# An antibody Fv against a molybdopterin synthase sulfur carrier subunit

The starting design was an antibody Fv set against a glutamine-rich helical surface of the molybdopterin synthase sulfur carrier subunit from Alteromonadaceae. All structures and binding verdicts here come from computation, not experiment.

Target sequence: MIKVLFFAQLRETLGTEQCEVELDSCTINELKQQLIQSQPEWQQALTQANLLVAVNQAMANGQTVVKAGDEVALFPPVTGG

Starting design: VH: QVQLKESGPGLVAPSQSLSITCTVSGFSLTSYLVNWVRQPPGKGLEWLGMIQRDGTTHYNSALKSRLSISKDNSKSQVFLKMNSLHTDDTARYYCARDYFQRLDYWGQGTTLTVSS VL: DIQMTQSPASLSASVGETVTITCRASGNYQPLFAWYQQKQGKSPQLLVYYTDELADGVPSRFSGSGSGTQYSLKINSLQPEDFGSYYCQHTYGNIFTFGGGTKLEIK

Predicted starting complex, target first:
Amino acid sequence: MIKVLFFAQLRETLGTEQCEVELDSCTINELKQQLIQSQPEWQQALTQANLLVAVNQAMANGQTVVKAGDEVALFPPVTGG
Amino acid sequence: QVQLKESGPGLVAPSQSLSITCTVSGFSLTSYLVNWVRQPPGKGLEWLGMIQRDGTTHYNSALKSRLSISKDNSKSQVFLKMNSLHTDDTARYYCARDYFQRLDYWGQGTTLTVSS
Amino acid sequence: DIQMTQSPASLSASVGETVTITCRASGNYQPLFAWYQQKQGKSPQLLVYYTDELADGVPSRFSGSGSGTQYSLKINSLQPEDFGSYYCQHTYGNIFTFGGGTKLEIK
């Protein structure tokens, strides 16, 4: 299970604070597609430009590989101030 | 080796029904999705629908009332059924493997001709 | 329902030239975007996915780009094996939509 946490306005937009995904290994971009496949209404929020991602509390990007047991945090983009 | 192979009836009369089978090898239908795409002679690609790992289906809205996609995981087969055929349904029909929403492997396609 | 306009519908170019094919999508600005090549008599073959990621085995002379409503496929230093048809593909809400296609002919 990969644990996914949503922060700030993402929690309200998606209607949840977290979910779990049953995958052994994938990239962050692939994880997003799995989430969208299950919850198609999330696509706009999860594909917005400059969405921030951290894996096990370290900043990451769309090509970062995650595995079962990892914790992924998603944040909305930071606006200028 | 990832492979997909479509097989179907070739020629069907209007108003009849179509059944095409996609037989896959080199991957499991419990791990990957499959999409159906058709191409009329000399024309572009048209997405028909897909089946998810758990059997959930999504269809092209213009064709949804006539389409049914199903599968048998143990036989590695995906089935496309289409009712009430028109001559406009004449096309080459493809199945393609869907890996995180990208169609990375395609079958060779099978031609369906709808003619009286 | 997403409307896709792929342009040009047909293109002639010489070996060594650089060409660009464009797709414009109506509606949602945050789709998944992919590009396929289809040689005459063959099945489509994935070139680019997630806008700008090259599929395995695709030469680096191919590149994808875009955002919002407009996406492009660029082919640098065109080779004889690059002629054929090209299709963009938009994905939103588990619904796939193909562009109308571009036939690339070698002069």

Numbering is sequential along each chain. Binder residues are marked VH or VL, and unmarked residues belong to the target.

In CDR-H3, VH Phe100 lay against Leu23, Cys26, Glu30 and Gln34, VH Gln101 hydrogen-bonded to Gln33, and VH Arg102 formed a salt bridge with Glu30. CDR-L2 met Asn29, Gln33 and Gln63, while CDR-L1 and CDR-L3 converged on Gln43. This design was the first lead, and changes were carried forward only when a candidate replaced the lead.

## 1. VH R102I, VL Y50S and VL N94D

VH Arg102 paired with Glu30, VL Tyr50 rested on Asn29 and Gln33, and VL Asn94 bonded to the Gln37 backbone. With these changes, the Fv was predicted to bind far less readily.

It docked differently, with VL Asp94 at Met59 and neither VH Ile102 nor VL Ser50 in steady contact. Removing a charge pair and an aromatic surface together probably undermined the original placement.

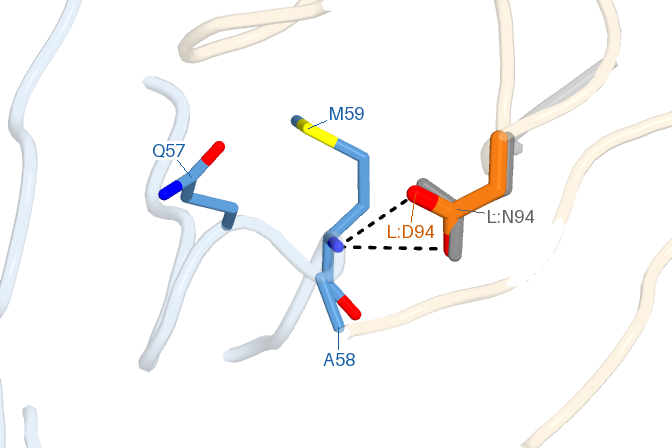
VL N94D near Gln57, Ala58 and Met59, with the earlier binder overlaid on this candidate's pose (old side chain gray, new orange, target blue). In every panel, a dashed line is a polar contact in that particular model; the description keeps to bonds found in a majority of the models.

## 2. VH R53Y, VL Q30N and VL L32I

VH Arg53 grazed Gln34 in CDR-H2. In CDR-L1, VL Gln30 bonded to Gln43 and Gln44 and touched Thr47, while VL Leu32 lay on Gln33. The computed call was that binding went up, and this candidate became the current lead.

VL Ile32 reached Ile36 as well as Gln33, and VH Phe100 gained Gln33. VH Tyr53 remained peripheral, and VL Asn30 kept only the backbone bond to Gln43. Closer nonpolar packing may have helped, though no change was tested alone.

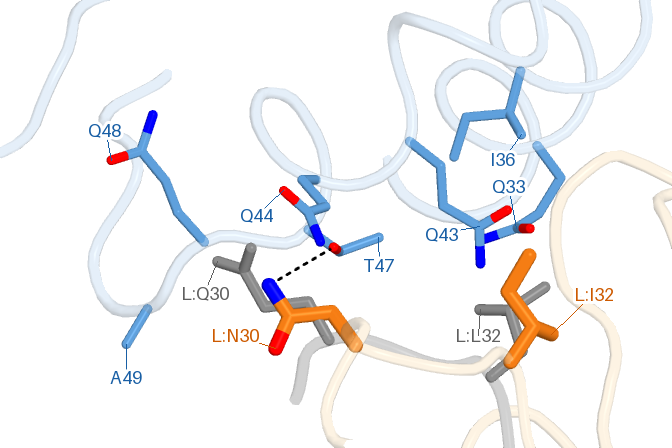
VL Q30N and L32I beside Gln33, Ile36, Gln43, Gln44 and Thr47.

## 3. VH D98G, VH F100M and VL N94G

VH Asp98 brushed Gln37, VL Asn94 bonded to that residue's backbone, and VH Phe100 covered the patch around Leu23 and Cys26. Put simply, the changes made the modelled Fv stick far less tightly.

VH Met100 retained only Leu23 and Glu30, the glycines contributed little, and VH Gln101 lost its bond to Gln33. A flexible methionine probably covered this patch less well than a ring, and the glycines may have loosened the loops.

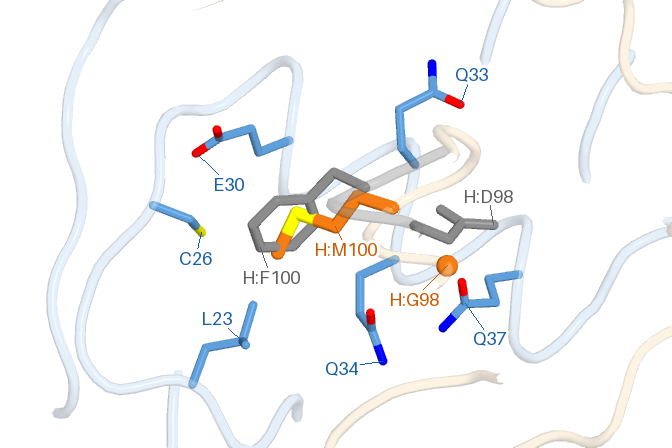
VH F100M and D98G with Leu23, Cys26, Glu30, Gln34 and Gln37.

## 4. VL Y50K, E53V and Y92T

VL Tyr50 lay on Asn29 and Gln33, VL Glu53 hydrogen-bonded to Asn29, and VL Tyr92 touched Gln43 and Gln44. This variant was predicted to bind far worse.

No reliable placement emerged. Valine cannot make glutamate's side-chain bond, and both aromatic faces were gone, so the light chain plausibly lost support on either side.

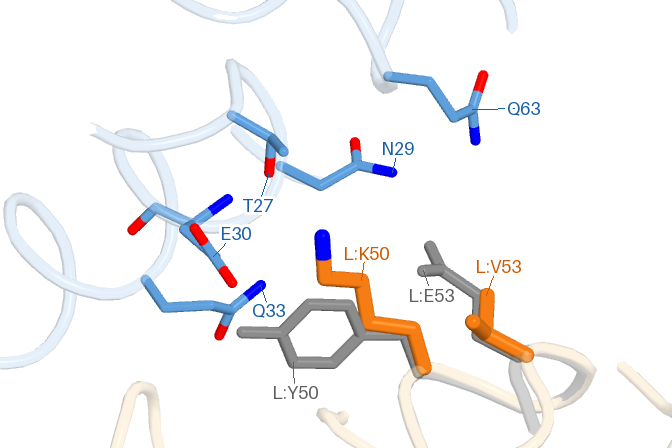
VL Y50K and E53V near Asn29, Gln33 and Gln63, overlaid on the lead's pose.

## 5. VL N30S, Y50W and Y92L

VL Asn30 and VL Tyr92 both met Gln43, and VL Tyr50 covered Asn29 and Gln33. Under these changes, predicted binding was far worse.

The model again found no dependable arrangement. Keeping an aromatic at VL position 50 was not enough in this combination, but the responsible change could not be identified.

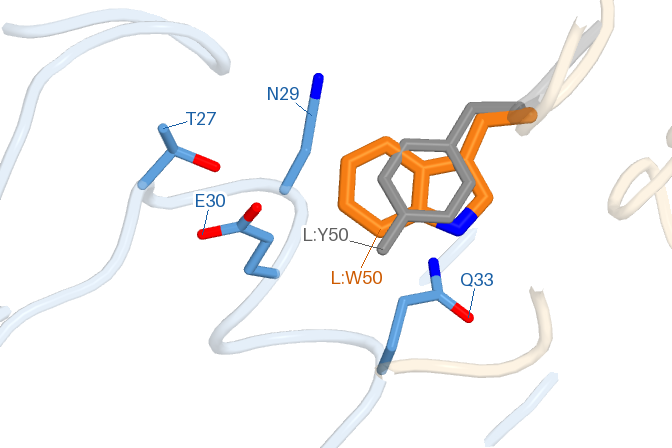
VL Y50W near Asn29, Glu30 and Gln33, overlaid on the lead's pose.

## 6. VH Q101L, VL N30Q and VL I32L

VH Gln101 bonded to Gln33 and lay against Gln37, VL Asn30 held Gln43, and VL Ile32 touched Gln33 and Ile36. So altered, the Fv was expected to bind far less readily.

Its position was too uncertain to assign contacts. The VL changes restored starting residues, while leucine removed the polar group facing Gln33, and these effects may have compounded.

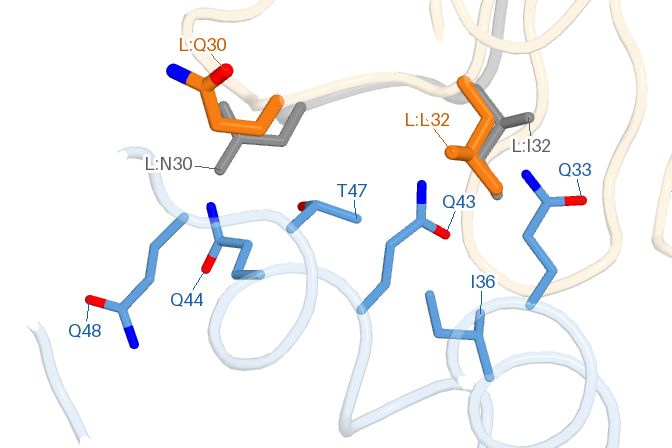
VL N30Q and I32L beside Gln33, Ile36, Gln43 and Gln44.

## 7. VH D98S, VH F100L and VL Y92L

VH Asp98 skimmed Gln37, VH Phe100 stretched from Leu23 to Gln34, and VL Tyr92 lay on Gln43 and Gln44. The computed verdict was that binding fell sharply.

VH Leu100 no longer reached Leu23 or Cys26, VL Leu92 kept only Gln43, and VH Ser98 had no steady partner. VH Gln101 and VH Gln52 also lost their hydrogen bonds to Gln33 and the Gln37 backbone, respectively. The smaller side chains probably left the interface underfilled.

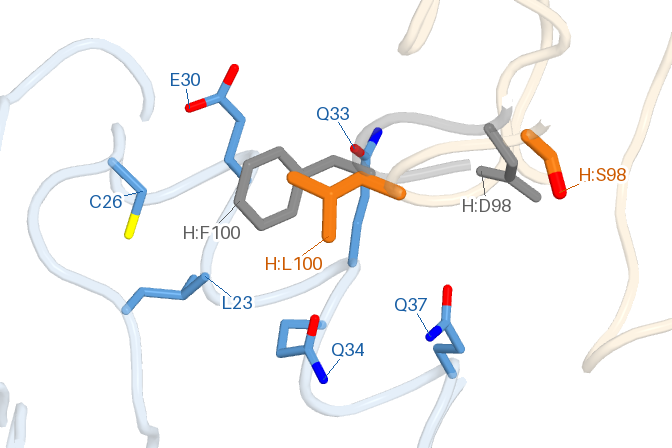
VH F100L and D98S with Leu23, Cys26, Glu30, Gln34 and Gln37.

## 8. VH Q101L

VH Gln101 hydrogen-bonded to Gln33 and rested on Gln37. In short, leucine here made the Fv stick less tightly in the prediction.

VH Leu101 packed against both glutamines, and VL Tyr50 gained Glu30, but the hydrogen bond was gone. Because this change stood alone, it suggested that Gln33 needed a polar partner more than additional nonpolar contact.

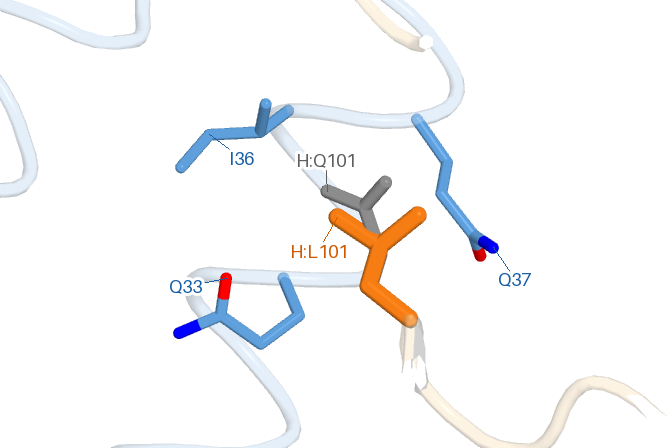
VH Q101L beside Gln33, Ile36 and Gln37.

## 9. VH Y53R, VL N30Q and VL I32P

VH Tyr53 lay at the edge of Gln34, VL Asn30 bonded to Gln43, and VL Ile32 met Gln33 and Ile36. This variant was computed to bind worse.

VH Arg53 bonded to Gln34, and VL Gln30 traded Gln43 for Thr47. VL Pro32 fell short of Ile36, while VH Phe100 lost its packing on Gln33 and VH Gln101 its bond there. New peripheral bonds apparently did not offset a looser center.

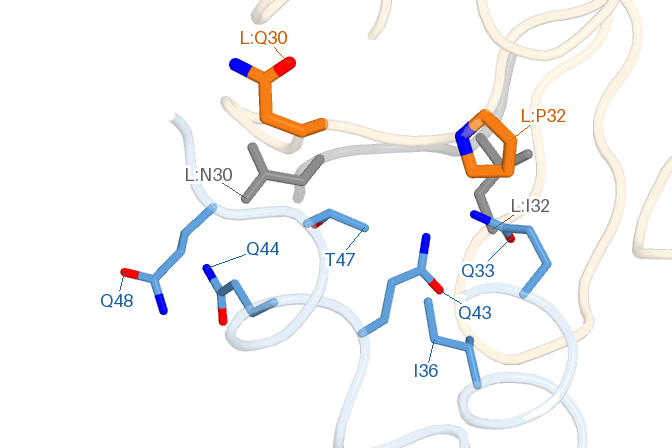
VL N30Q and I32P with Gln33, Ile36, Gln43 and Thr47.

## 10. VH Y99D, VH F100Y and VL Y92N

VH Tyr99 grazed Glu30, VH Phe100 covered Leu23, Cys26 and the adjoining helix, and VL Tyr92 met Gln43 and Gln44. Under these changes, modelled binding was much worse.

No trustworthy complex formed. Aspartate may have repelled Glu30, and the added hydroxyl may have suited the Leu23 patch poorly, but neither idea was tested separately.

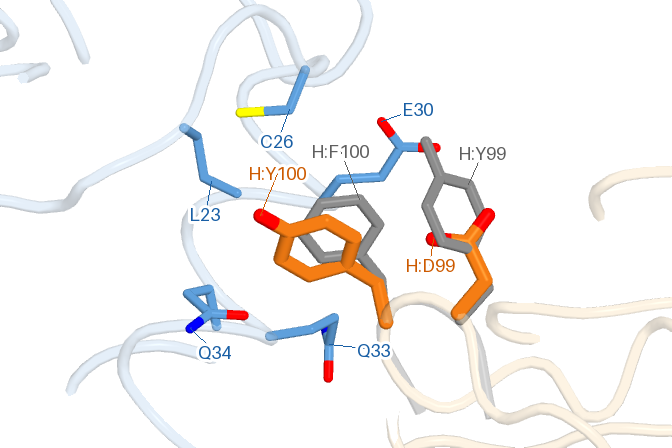
VH F100Y and Y99D near Leu23, Cys26 and Glu30, overlaid on the lead's pose.

## 11. VH Y53K, VH F100Y and VL Y50K

VH Tyr53 brushed Gln34, VH Phe100 occupied the Leu23 patch, and VL Tyr50 rested on Asn29 and Gln33. Carrying these changes, the Fv was predicted to bind less readily.

It moved to another surface. VH Tyr100 settled among Leu5, Phe7 and Phe75 and bonded to Glu71, while VH Lys53 met Asn56 and Gln57, and VL Lys50 met Phe7. This alternative site evidently did not compensate for the original one.

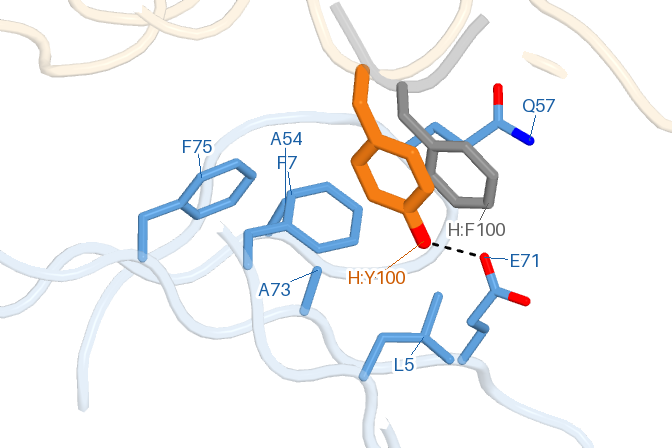
VH F100Y among Leu5, Phe7, Glu71 and Phe75, with the earlier binder overlaid on this candidate's pose.

## 12. VL N30L, T91S and G93W

VL Asn30, VL Thr91 and VL Gly93 each used their backbone to bond with Gln43. The predicted call was that binding went far down.

The Fv shifted and all these bonds disappeared, as did that of VH Gln101 to Gln33. VL Trp93 lay on Met59 and Ala60, VL Leu30 grazed Leu52 and Val78, and VL Ser91 was disengaged. The new side chains, perhaps especially the bulky tryptophan, may have kept the loops from closing around Gln43.

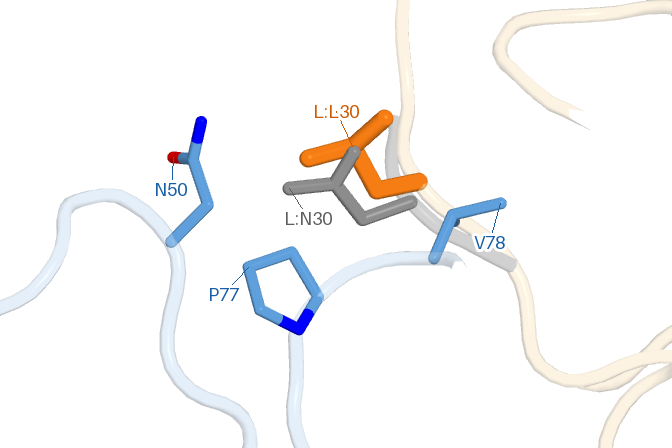
VL N30L near Asn50, Pro77 and Val78, with the earlier binder overlaid on this candidate's pose.

## 13. VH L33P

VH Leu33, in CDR-H1, made only glancing contact with Gln37. Put simply, proline made the modelled Fv stick more tightly, and this candidate became the current lead.

VH Pro33 was equally marginal, so its own contacts did not explain the gain. Elsewhere, VH Tyr53 bonded to Ser38, VL Tyr29 bonded to Gln44 and VL Tyr50 reached Glu30, although VL Ile32 lost Ile36. The compact, rigid proline may have helped neighboring loops settle.

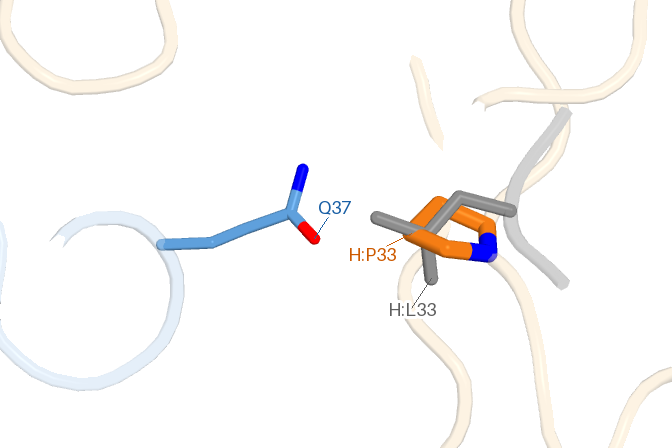
VH L33P beside Gln37.

## 14. VL P31L, T91I and G93E

VL Pro31 brushed Gln43, to which VL Thr91 and VL Gly93 made backbone bonds. This variant was predicted to bind better and became the current lead.

VL Ile91 and VL Glu93 preserved those bonds, and the glutamate also packed against Pro40. VL Leu31 remained marginal. VL Asn30 gained bonds to Gln44, while VL Tyr29 exchanged its bond there for packing, and VL Tyr92 lost its Gln43 packing and a Gln44 bond. Added contact around an intact Gln43 anchor probably helped, though the credit could not be divided.

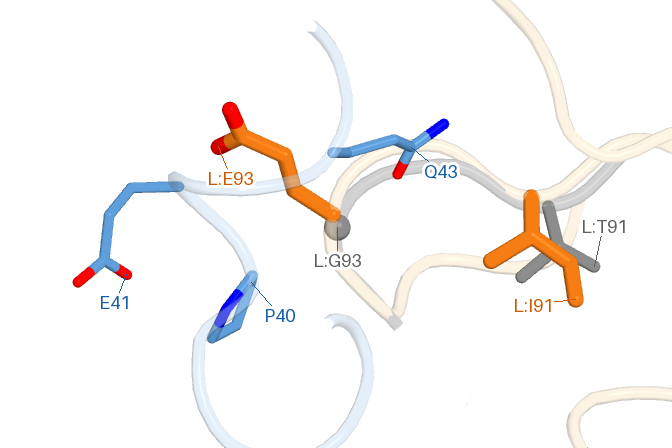
VL G93E and T91I with Pro40, Glu41 and Gln43.

## 15. VH Q101R, VL N30Q and VL I91T

VH Gln101 engaged Gln33 and Gln37, VL Asn30 bonded to Gln43, Gln44 and Thr47, and VL Ile91 bonded to Gln43. Under these changes, predicted binding was far worse.

No credible placement was found. The longer arginine and glutamine may have overreached closely fitted polar sites, but their separate effects were unknown.

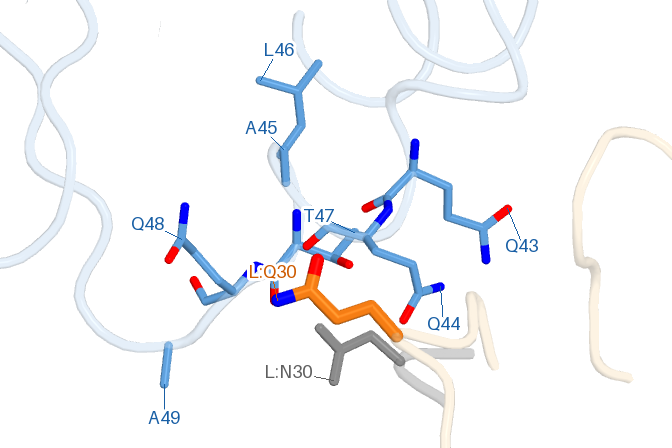
VL N30Q near Gln43, Gln44 and Thr47, overlaid on the lead's pose.

## What the predictions favored

Candidate 14 was the best overall, with a confidently modelled interface and far better predicted binding than the start. It carried VH L33P and R53Y, together with VL Q30N, P31L, L32I, T91I and G93E.

Final design: VH: QVQLKESGPGLVAPSQSLSITCTVSGFSLTSYPVNWVRQPPGKGLEWLGMIQYDGTTHYNSALKSRLSISKDNSKSQVFLKMNSLHTDDTARYYCARDYFQRLDYWGQGTTLTVSS VL: DIQMTQSPASLSASVGETVTITCRASGNYNLIFAWYQQKQGKSPQLLVYYTDELADGVPSRFSGSGSGTQYSLKINSLQPEDFGSYYCQHIYENIFTFGGGTKLEIK

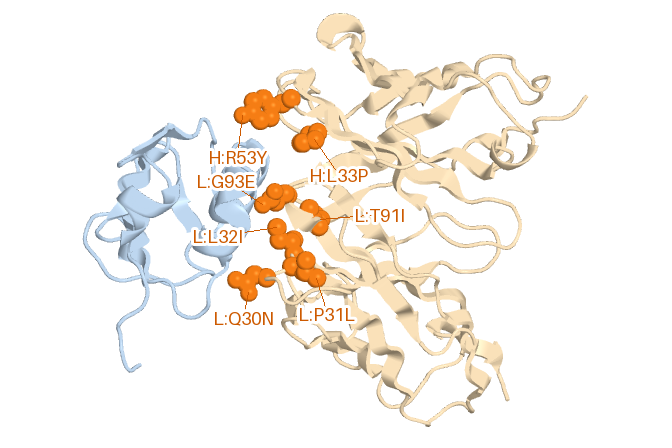
The final complex, with the target pale blue, the binder pale orange and side chains differing from the start as orange spheres.

The predictions favored phenylalanine at VH 100 over Leu23 and Cys26, glutamine at VH 101 to bond with Gln33, and arginine at VH 102 opposite Glu30. On the light chain, they favored tyrosine at VL 50 and glutamate at VL 53 around Asn29, isoleucine at VL 32 near Gln33 and Ile36, and asparagine at VL 94 against Gln37. Gln43 was held by backbone bonds from VL 30, 91 and 93, best presented here by asparagine, isoleucine and glutamate.

Only two preferences were isolated: proline over leucine at VH 33, and glutamine over leucine at VH 101. The combined changes argued more tentatively against replacing VH Phe100, VL Tyr50 or VL Tyr92, removing the salt bridge, crowding the loops around Gln43, or giving up central contacts for peripheral ones.